# Designing a minibinder against a Bacteroidota PIN domain nuclease

The binder covers a mostly helical surface of a PIN domain nuclease from a Bacteroidota toxin-antitoxin system. Aromatic and aliphatic side chains form a hydrophobic patch there, accompanied by a serine and several basic residues.

Target sequence: MNYILDTHTLIWFMEGDVFLSTNAKTAREDEQNTKYVSTASLWEIAIKISLGKLLLKKPLEEFLDNLSQTNINILPLKFSHFLRISKLEFIHKDPFDRIIICQSLEENLRIIGKDPNFPAYGVNLFW

Starting 64-residue minibinder: MTFYDPIRRRFRREHPAFDLSRLTPEEREVADRLARQQFEGDGDEDAAVAFANLALLTVLLEKQ

This is the structural model for those sequences.
């Protein structure tokens, strides 16, 4: 299965699994699954730390170093994603989630996350 | 009022190696619209400008 993680799921994958569902933990540990995280999630984390709105267990440098040692692939942003988002109906207000939704649709990826707003966009939500 | 002036000022401060003159009018408009949408949604100008700057960085990287 090909998955893209939302930002909270990425943090939970990397810092511990108290909040992960059994399905999400199984998907993380099955090496047959291809897992992606968007560059948008990395930007969201960096921006929110700089604004004092997010606290990681480890410094960001260590978080990113640990991420680089996993089998999670980094999915790059393209300007086409921003163009599409700029024209979408503004139903879900989180801009980074809107990028992840766009990448899920364009790349045919199942989203690992629990945000109830995602299914309204027609994405395949896994939790 | 457009958000492009604060977007441009923050972008130049944070990413001085990139040439903003390479942006098309459409690309500037997209960045402005993204910030406006985000600010309307949650009232956080700094976050809205930061998000729009990510769009500008993305397109300028594509042009390299």
């Amino acid at each position: 299965m090909n998955y893209i993680l939302d930002t909270h799921t990425l943090i939970w994958f990397m810092e511990g699994d108290v909040f992960l569902s059994t399905n999400a933990k199984t998907a993380r540990e099955d090496e047959q699954n291809t897992k992606y995280v968007s560059t948008a999630s990395l930007w969201e984390i960096a921006i929110k730390i700089s604004l004092g709105k997010l606290l990681l267990k480890k410094p960001l440098e260590e978080f990113l170093d640990n991420l680089s040692q996993t089998n999670i692939n980094i999915l790059p942003l393209k300007f086409s994603h921003f163009l599409r988002i700029s024209k979408l109906e503004f139903i879900h207000k989180d801009p980074f989630d809107r990028i992840i939704i766009c990448q899920s649709l364009e790349e045919n990826l199942r989203i690992i996350g629990k945000d109830p707003n995602f299914p309204a966009y027609g994405v395949n939500l896994f939790w | 009022m457009t958000f492009y002036d604060p977007i441009r000022r923050r972008f130049r401060r944070e990413h001085p190696a990139f040439d903003l003159s390479r942006l098309t009018p459409e690309e500037r408009e997209v960045a402005d619209r993204l910030a406006r949408q985000q600010f309307e949604g949650d009232g956080d100008e700094d976050a809205a400008v930061a998000f729009a700057n990510l769009a500008l960085l993305t397109v300028l990287l594509e042009k390299q």

Binder helix 3 lies against target W43, F79, F82 and their neighbors, while helix 2 runs past target F79, S86 and P95. All structures and binding changes described here are computational predictions, not experimental observations. Each variant mutates the current lead, initially the starting binder.

Variant 1. Q37L/Q38F/T58S has lower predicted affinity than the current lead. It removes the amide that hydrogen-bonds to the target's S86 backbone, puts a ring where Q38 meets target P95, and trims a methyl group near target L77 and F82. No reliable pose emerges to show which matters.

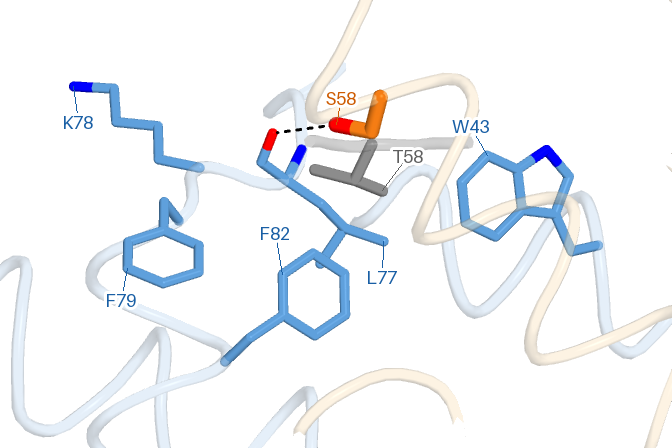
T58S beside target L77, K78 and F82, with the old side chain gray, the new one orange and target residues blue. The close-ups each come from a single predicted structure, whose polar contacts are dashed; the text goes by what most predictions agree on, which may be fewer bonds.

Variant 2. With L34Q/Q37Y/F51L applied, binding is predicted to weaken. In the current lead, binder L34 and F51 both rest on target F82, and F51 also reaches target P95, F96 and I99. A polar glutamine and a smaller leucine may cover this patch less well, although their placement is uncertain.

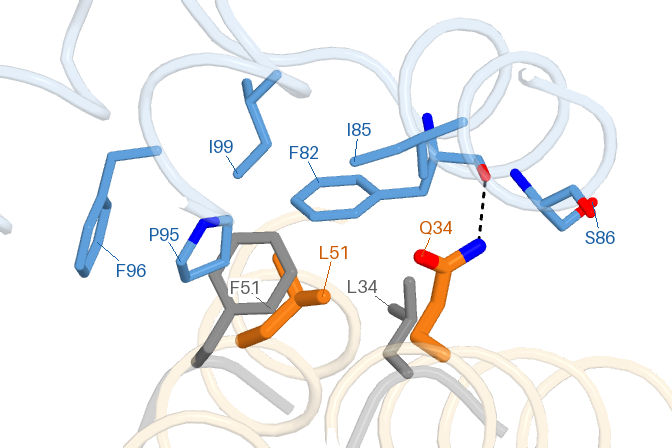
F51L and L34Q with target F82, S86, P95, F96 and I99.

Variant 3. The effect of A17G/Q38D/V59A on modelled binding is favorable, and this becomes the current lead. Binder D38 only grazes target K93, whereas Q38 lay against target P95. The smaller A59 still meets target F79, and position 17 makes no lasting contact. Elsewhere, binder V30 gains packing against target F82, and binder R33 against target S86. The helices may settle more closely, but no single mutation can be credited.

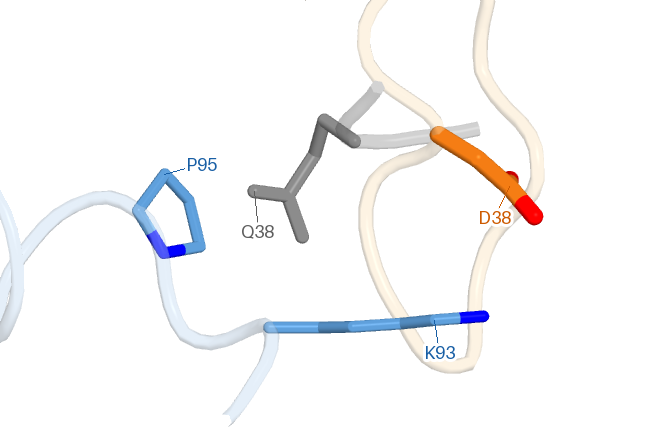
Q38D with target K93 and P95.

Variant 4. V30S/E40Y/F51E has far lower predicted affinity than the current lead, and cannot be placed reliably. Binder V30 covers target F79 and L83, among others, while binder F51 sits among target F82, I85 and I99. Serine and glutamate probably fit poorly because burying polar groups costs them their interactions with water.

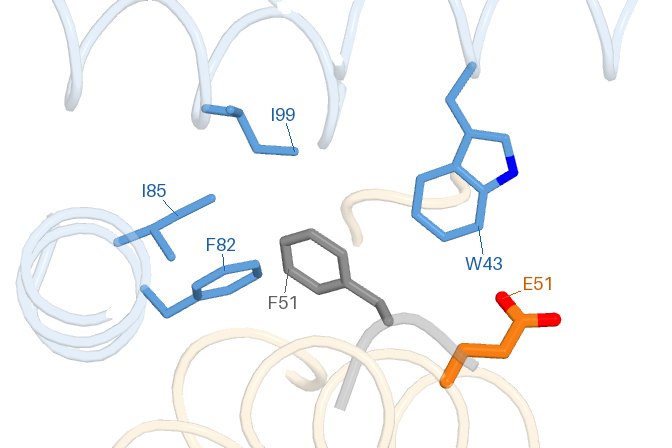
F51E, overlaid on the earlier pose, with target W43, F82, I85 and I99.

Variant 5. With V30A/R33I/L34F applied, expected binding drops sharply. Isoleucine cannot reproduce the arginine side chain's hydrogen bonding to target S86, alanine offers target F79 less surface, and phenylalanine may crowd target F82. Without a dependable pose, these remain inferences.

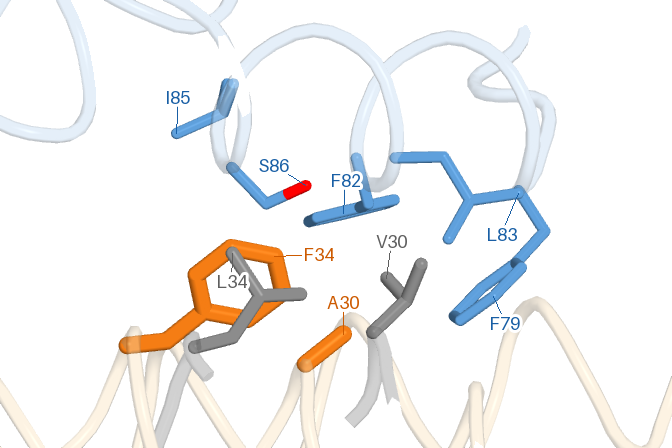
V30A and L34F with target F79, F82, L83 and S86.

Variant 6. The computed effect of F39E/N53F/L54E is strongly detrimental, and the binding geometry is unresolved. In the current lead, binder F39 touches target P95 and binder L54 lies against target W43 and F82, while position 53 has no steady partner. Placing carboxylates against these nonpolar rings is a plausible cause.

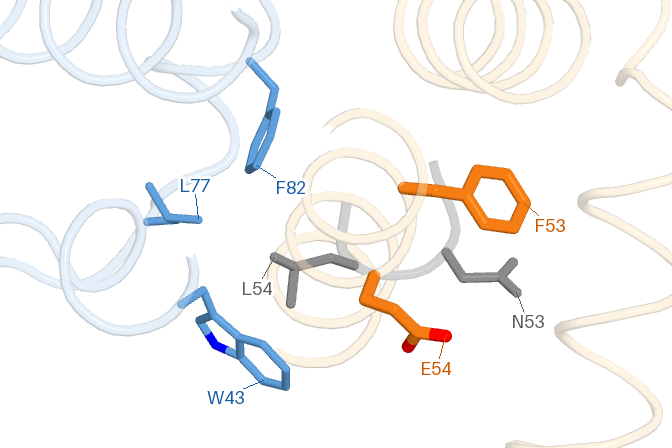
L54E and N53F with target W43, L77 and F82.

Variant 7. R8E/R12E/D42T has far higher predicted affinity than the current lead and replaces it. None of these positions steadily contacts the target before or after, so direct contacts do not explain the gain. Elsewhere, binder L34 gains target I85, and two starting interactions return: binder D44's salt bridge to target K53 and binder A50's packing on target I47. A more negative binder may suit the site's basic residues, or its helices may shift.

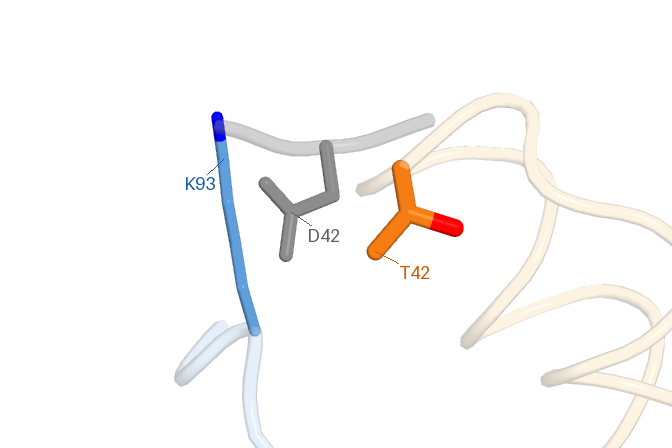
D42T near target K93, with the old binder overlaid on the new pose.

Variant 8. With V30T/L57W/A59W applied, predicted binding is greatly reduced, and no convincing complex forms. Binder V30 and A59 both touch target F79 in the current lead, and binder L57 touches target W43. The tryptophans may be too bulky, while threonine brings a hydroxyl into nonpolar surroundings.

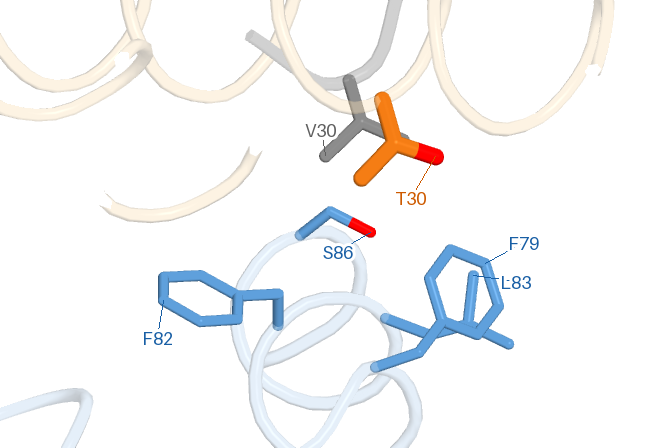
V30T with target F79, F82, L83 and S86.

Variant 9. The effect of E40R/A55Y/A59V on modelled binding is very unfavorable. Binder A55 and A59 lie against target F82 and F79, respectively, and enlarging them may push helix 3 away, though the new pose is uncertain. The starting design accommodates V59, which makes tyrosine the likelier obstacle.

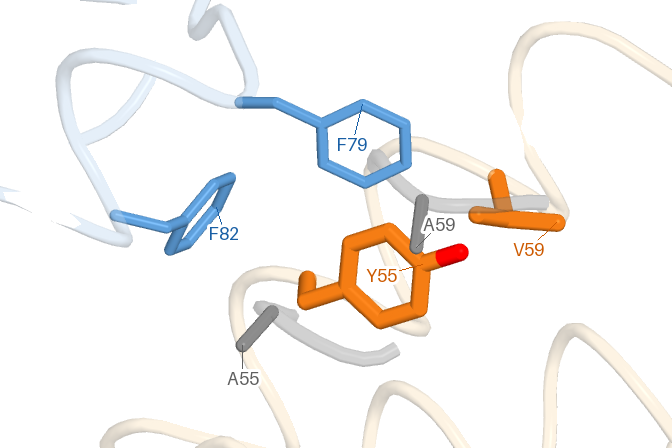
A55Y and A59V with target F79 and F82.

Variant 10. E14D/D38Y/A59V falls far below the current lead in predicted affinity. Position 14 has no regular target contact, binder D38 now rests on target P95, and binder A59 on target F79. Extra bulk at either contact could interfere, but there is no trustworthy pose to check.

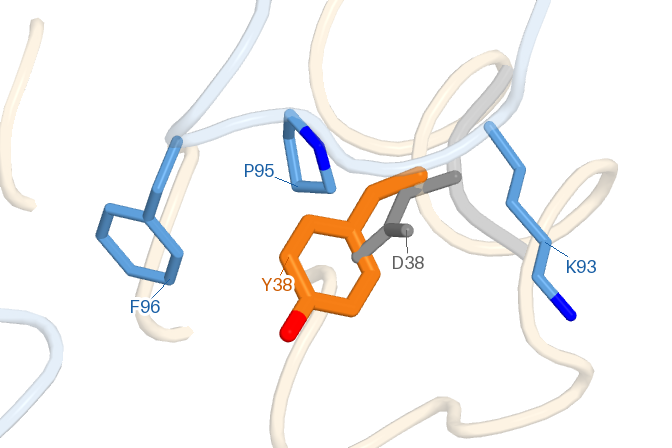
D38Y with target K93, P95 and F96.

Variant 11. With Q37K/D44A/L54I applied, binding is expected to be much weaker, and the docking is unclear. Binder Q37 hydrogen-bonds to target R98 and the S86 backbone, so lysine there may be repelled by the arginine. Alanine forfeits the salt bridge to target K53, and isoleucine changes the shape presented to target W43, L77 and F82.

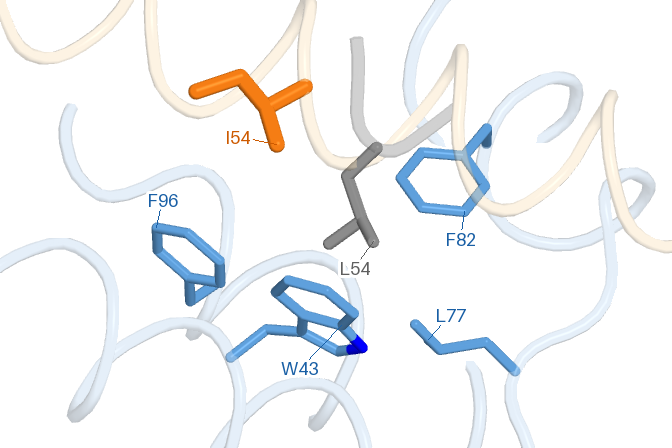
L54I, overlaid on the earlier pose, with target W43, L77 and F82.

Variant 12. The predicted effect of G41A/T42D/L57A is a large loss of binding. Binder A41 packs against target F90 and K93, where glycine only brushed the lysine, and position 42 still lacks a steady partner. However, binder A57 loses target W43, binder V30 loses target L83, and binder Q37 loses its hydrogen bonds. These losses, perhaps with the restored charge at 42, appear to outweigh the new packing.

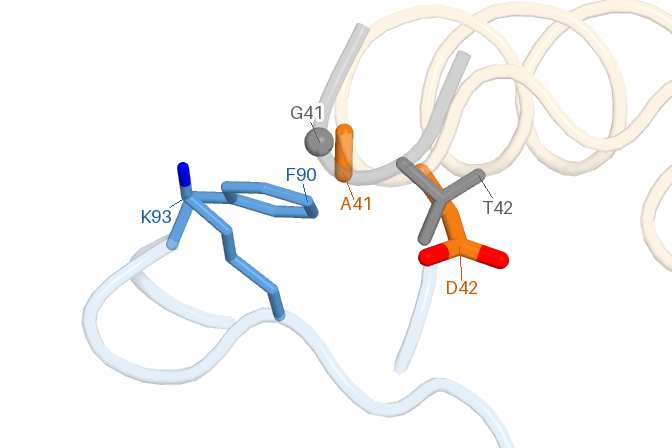
G41A and T42D with target F90 and K93.

Variant 13. R33H/T42Y/E62L has much poorer computed affinity than the current lead and no well-defined pose. Binder R33 hydrogen-bonds to target S86, and binder E62 to the target's F79 backbone. Histidine may be too short for the first bond, and a leucine side chain cannot make the second.

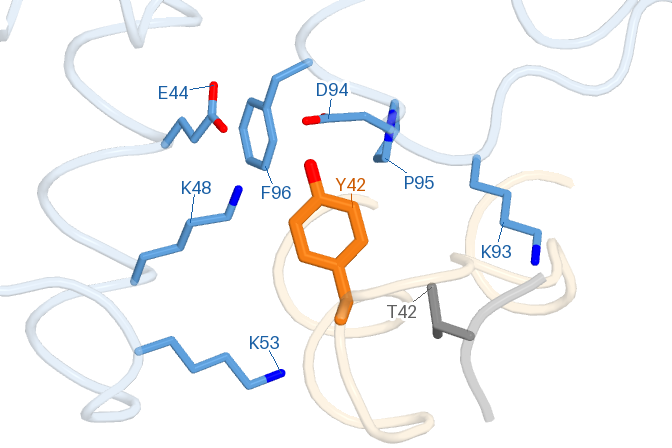
T42Y, overlaid on the earlier pose, with target K53, K93, D94 and P95.

Variant 14. With L34I/L54E/T58W applied, modelled binding falls steeply. All three original residues touch target F82, and binder T58 also fits against target L77, K78 and F79. Altered branching, a buried charge and a large ring could each disturb this cluster, though the resulting arrangement is unknown.

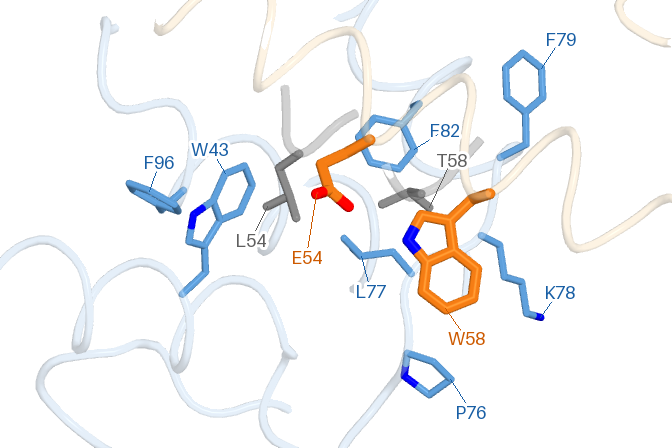
T58W and L54E with target W43, L77, F79 and F82.

Variant 15. The effect of D38F/N53F/A55Y on predicted binding is strongly negative, with no credible pose. Aromatic rings again replace small residues facing target P95 and F82. Crowding would be consistent with variants 1, 9 and 10, although none isolates a mutation.

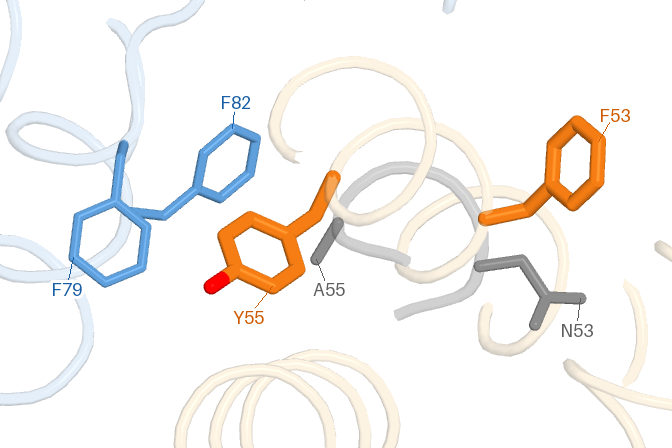
A55Y and N53F with target F79 and F82.

Variant 16. E27D/F51Y/T58Y has far weaker predicted affinity than the current lead. Aspartate shortens a side chain that reaches target F79, binder Y51 adds a hydroxyl near target F96 and I99, and binder Y58 may not fit beside target L77. The pose is too uncertain to separate these explanations.

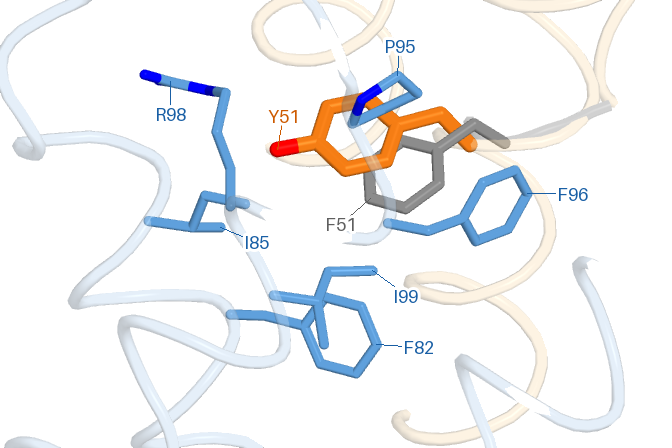
F51Y with target F82, I85, P95, F96 and I99.

The best design overall is variant 7, which carries A17G/Q38D/V59A plus R8E/R12E/D42T. It has a confidently modelled interface and is predicted to bind far better than the start.

Final sequence: MTFYDPIERRFEREHPGFDLSRLTPEEREVADRLARQDFEGTGDEDAAVAFANLALLTALLEKQ

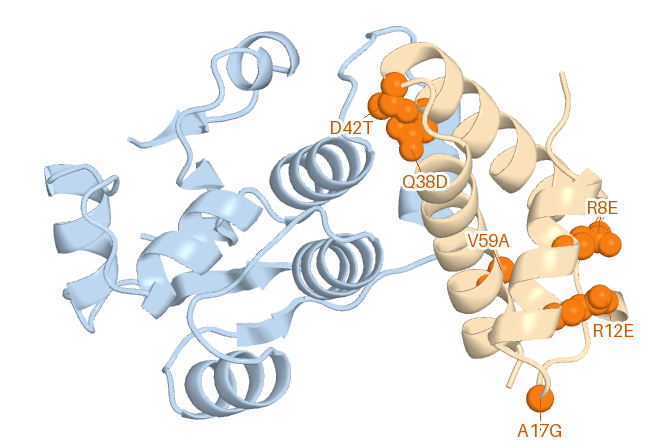
The final complex, with the target pale blue, the binder pale orange and side chains that differ from the start as orange spheres.

The predictions favor a closely fitted hydrophobic face around target F79, F82 and W43. On the binder, this means phenylalanine at 51, leucines at 34, 54 and 57, valine at 30, and compact A55, T58 and A59. Around that face they favor polar anchors: binder R33 and Q37 for target S86, binder Q37 also for target R98, binder D44 for target K53, and binder E62 for the target's F79 backbone.

They disfavor charged or polar replacements in the hydrophobic face, aromatic rings at binder positions 38, 55, 58 and 59, and loss of the anchors. Since mutations always come in groups, these preferences are inferred. Both predicted gains leave the large hydrophobic residues intact, and the greater one comes from outside the direct contacts, in a variant that makes the binder more negative.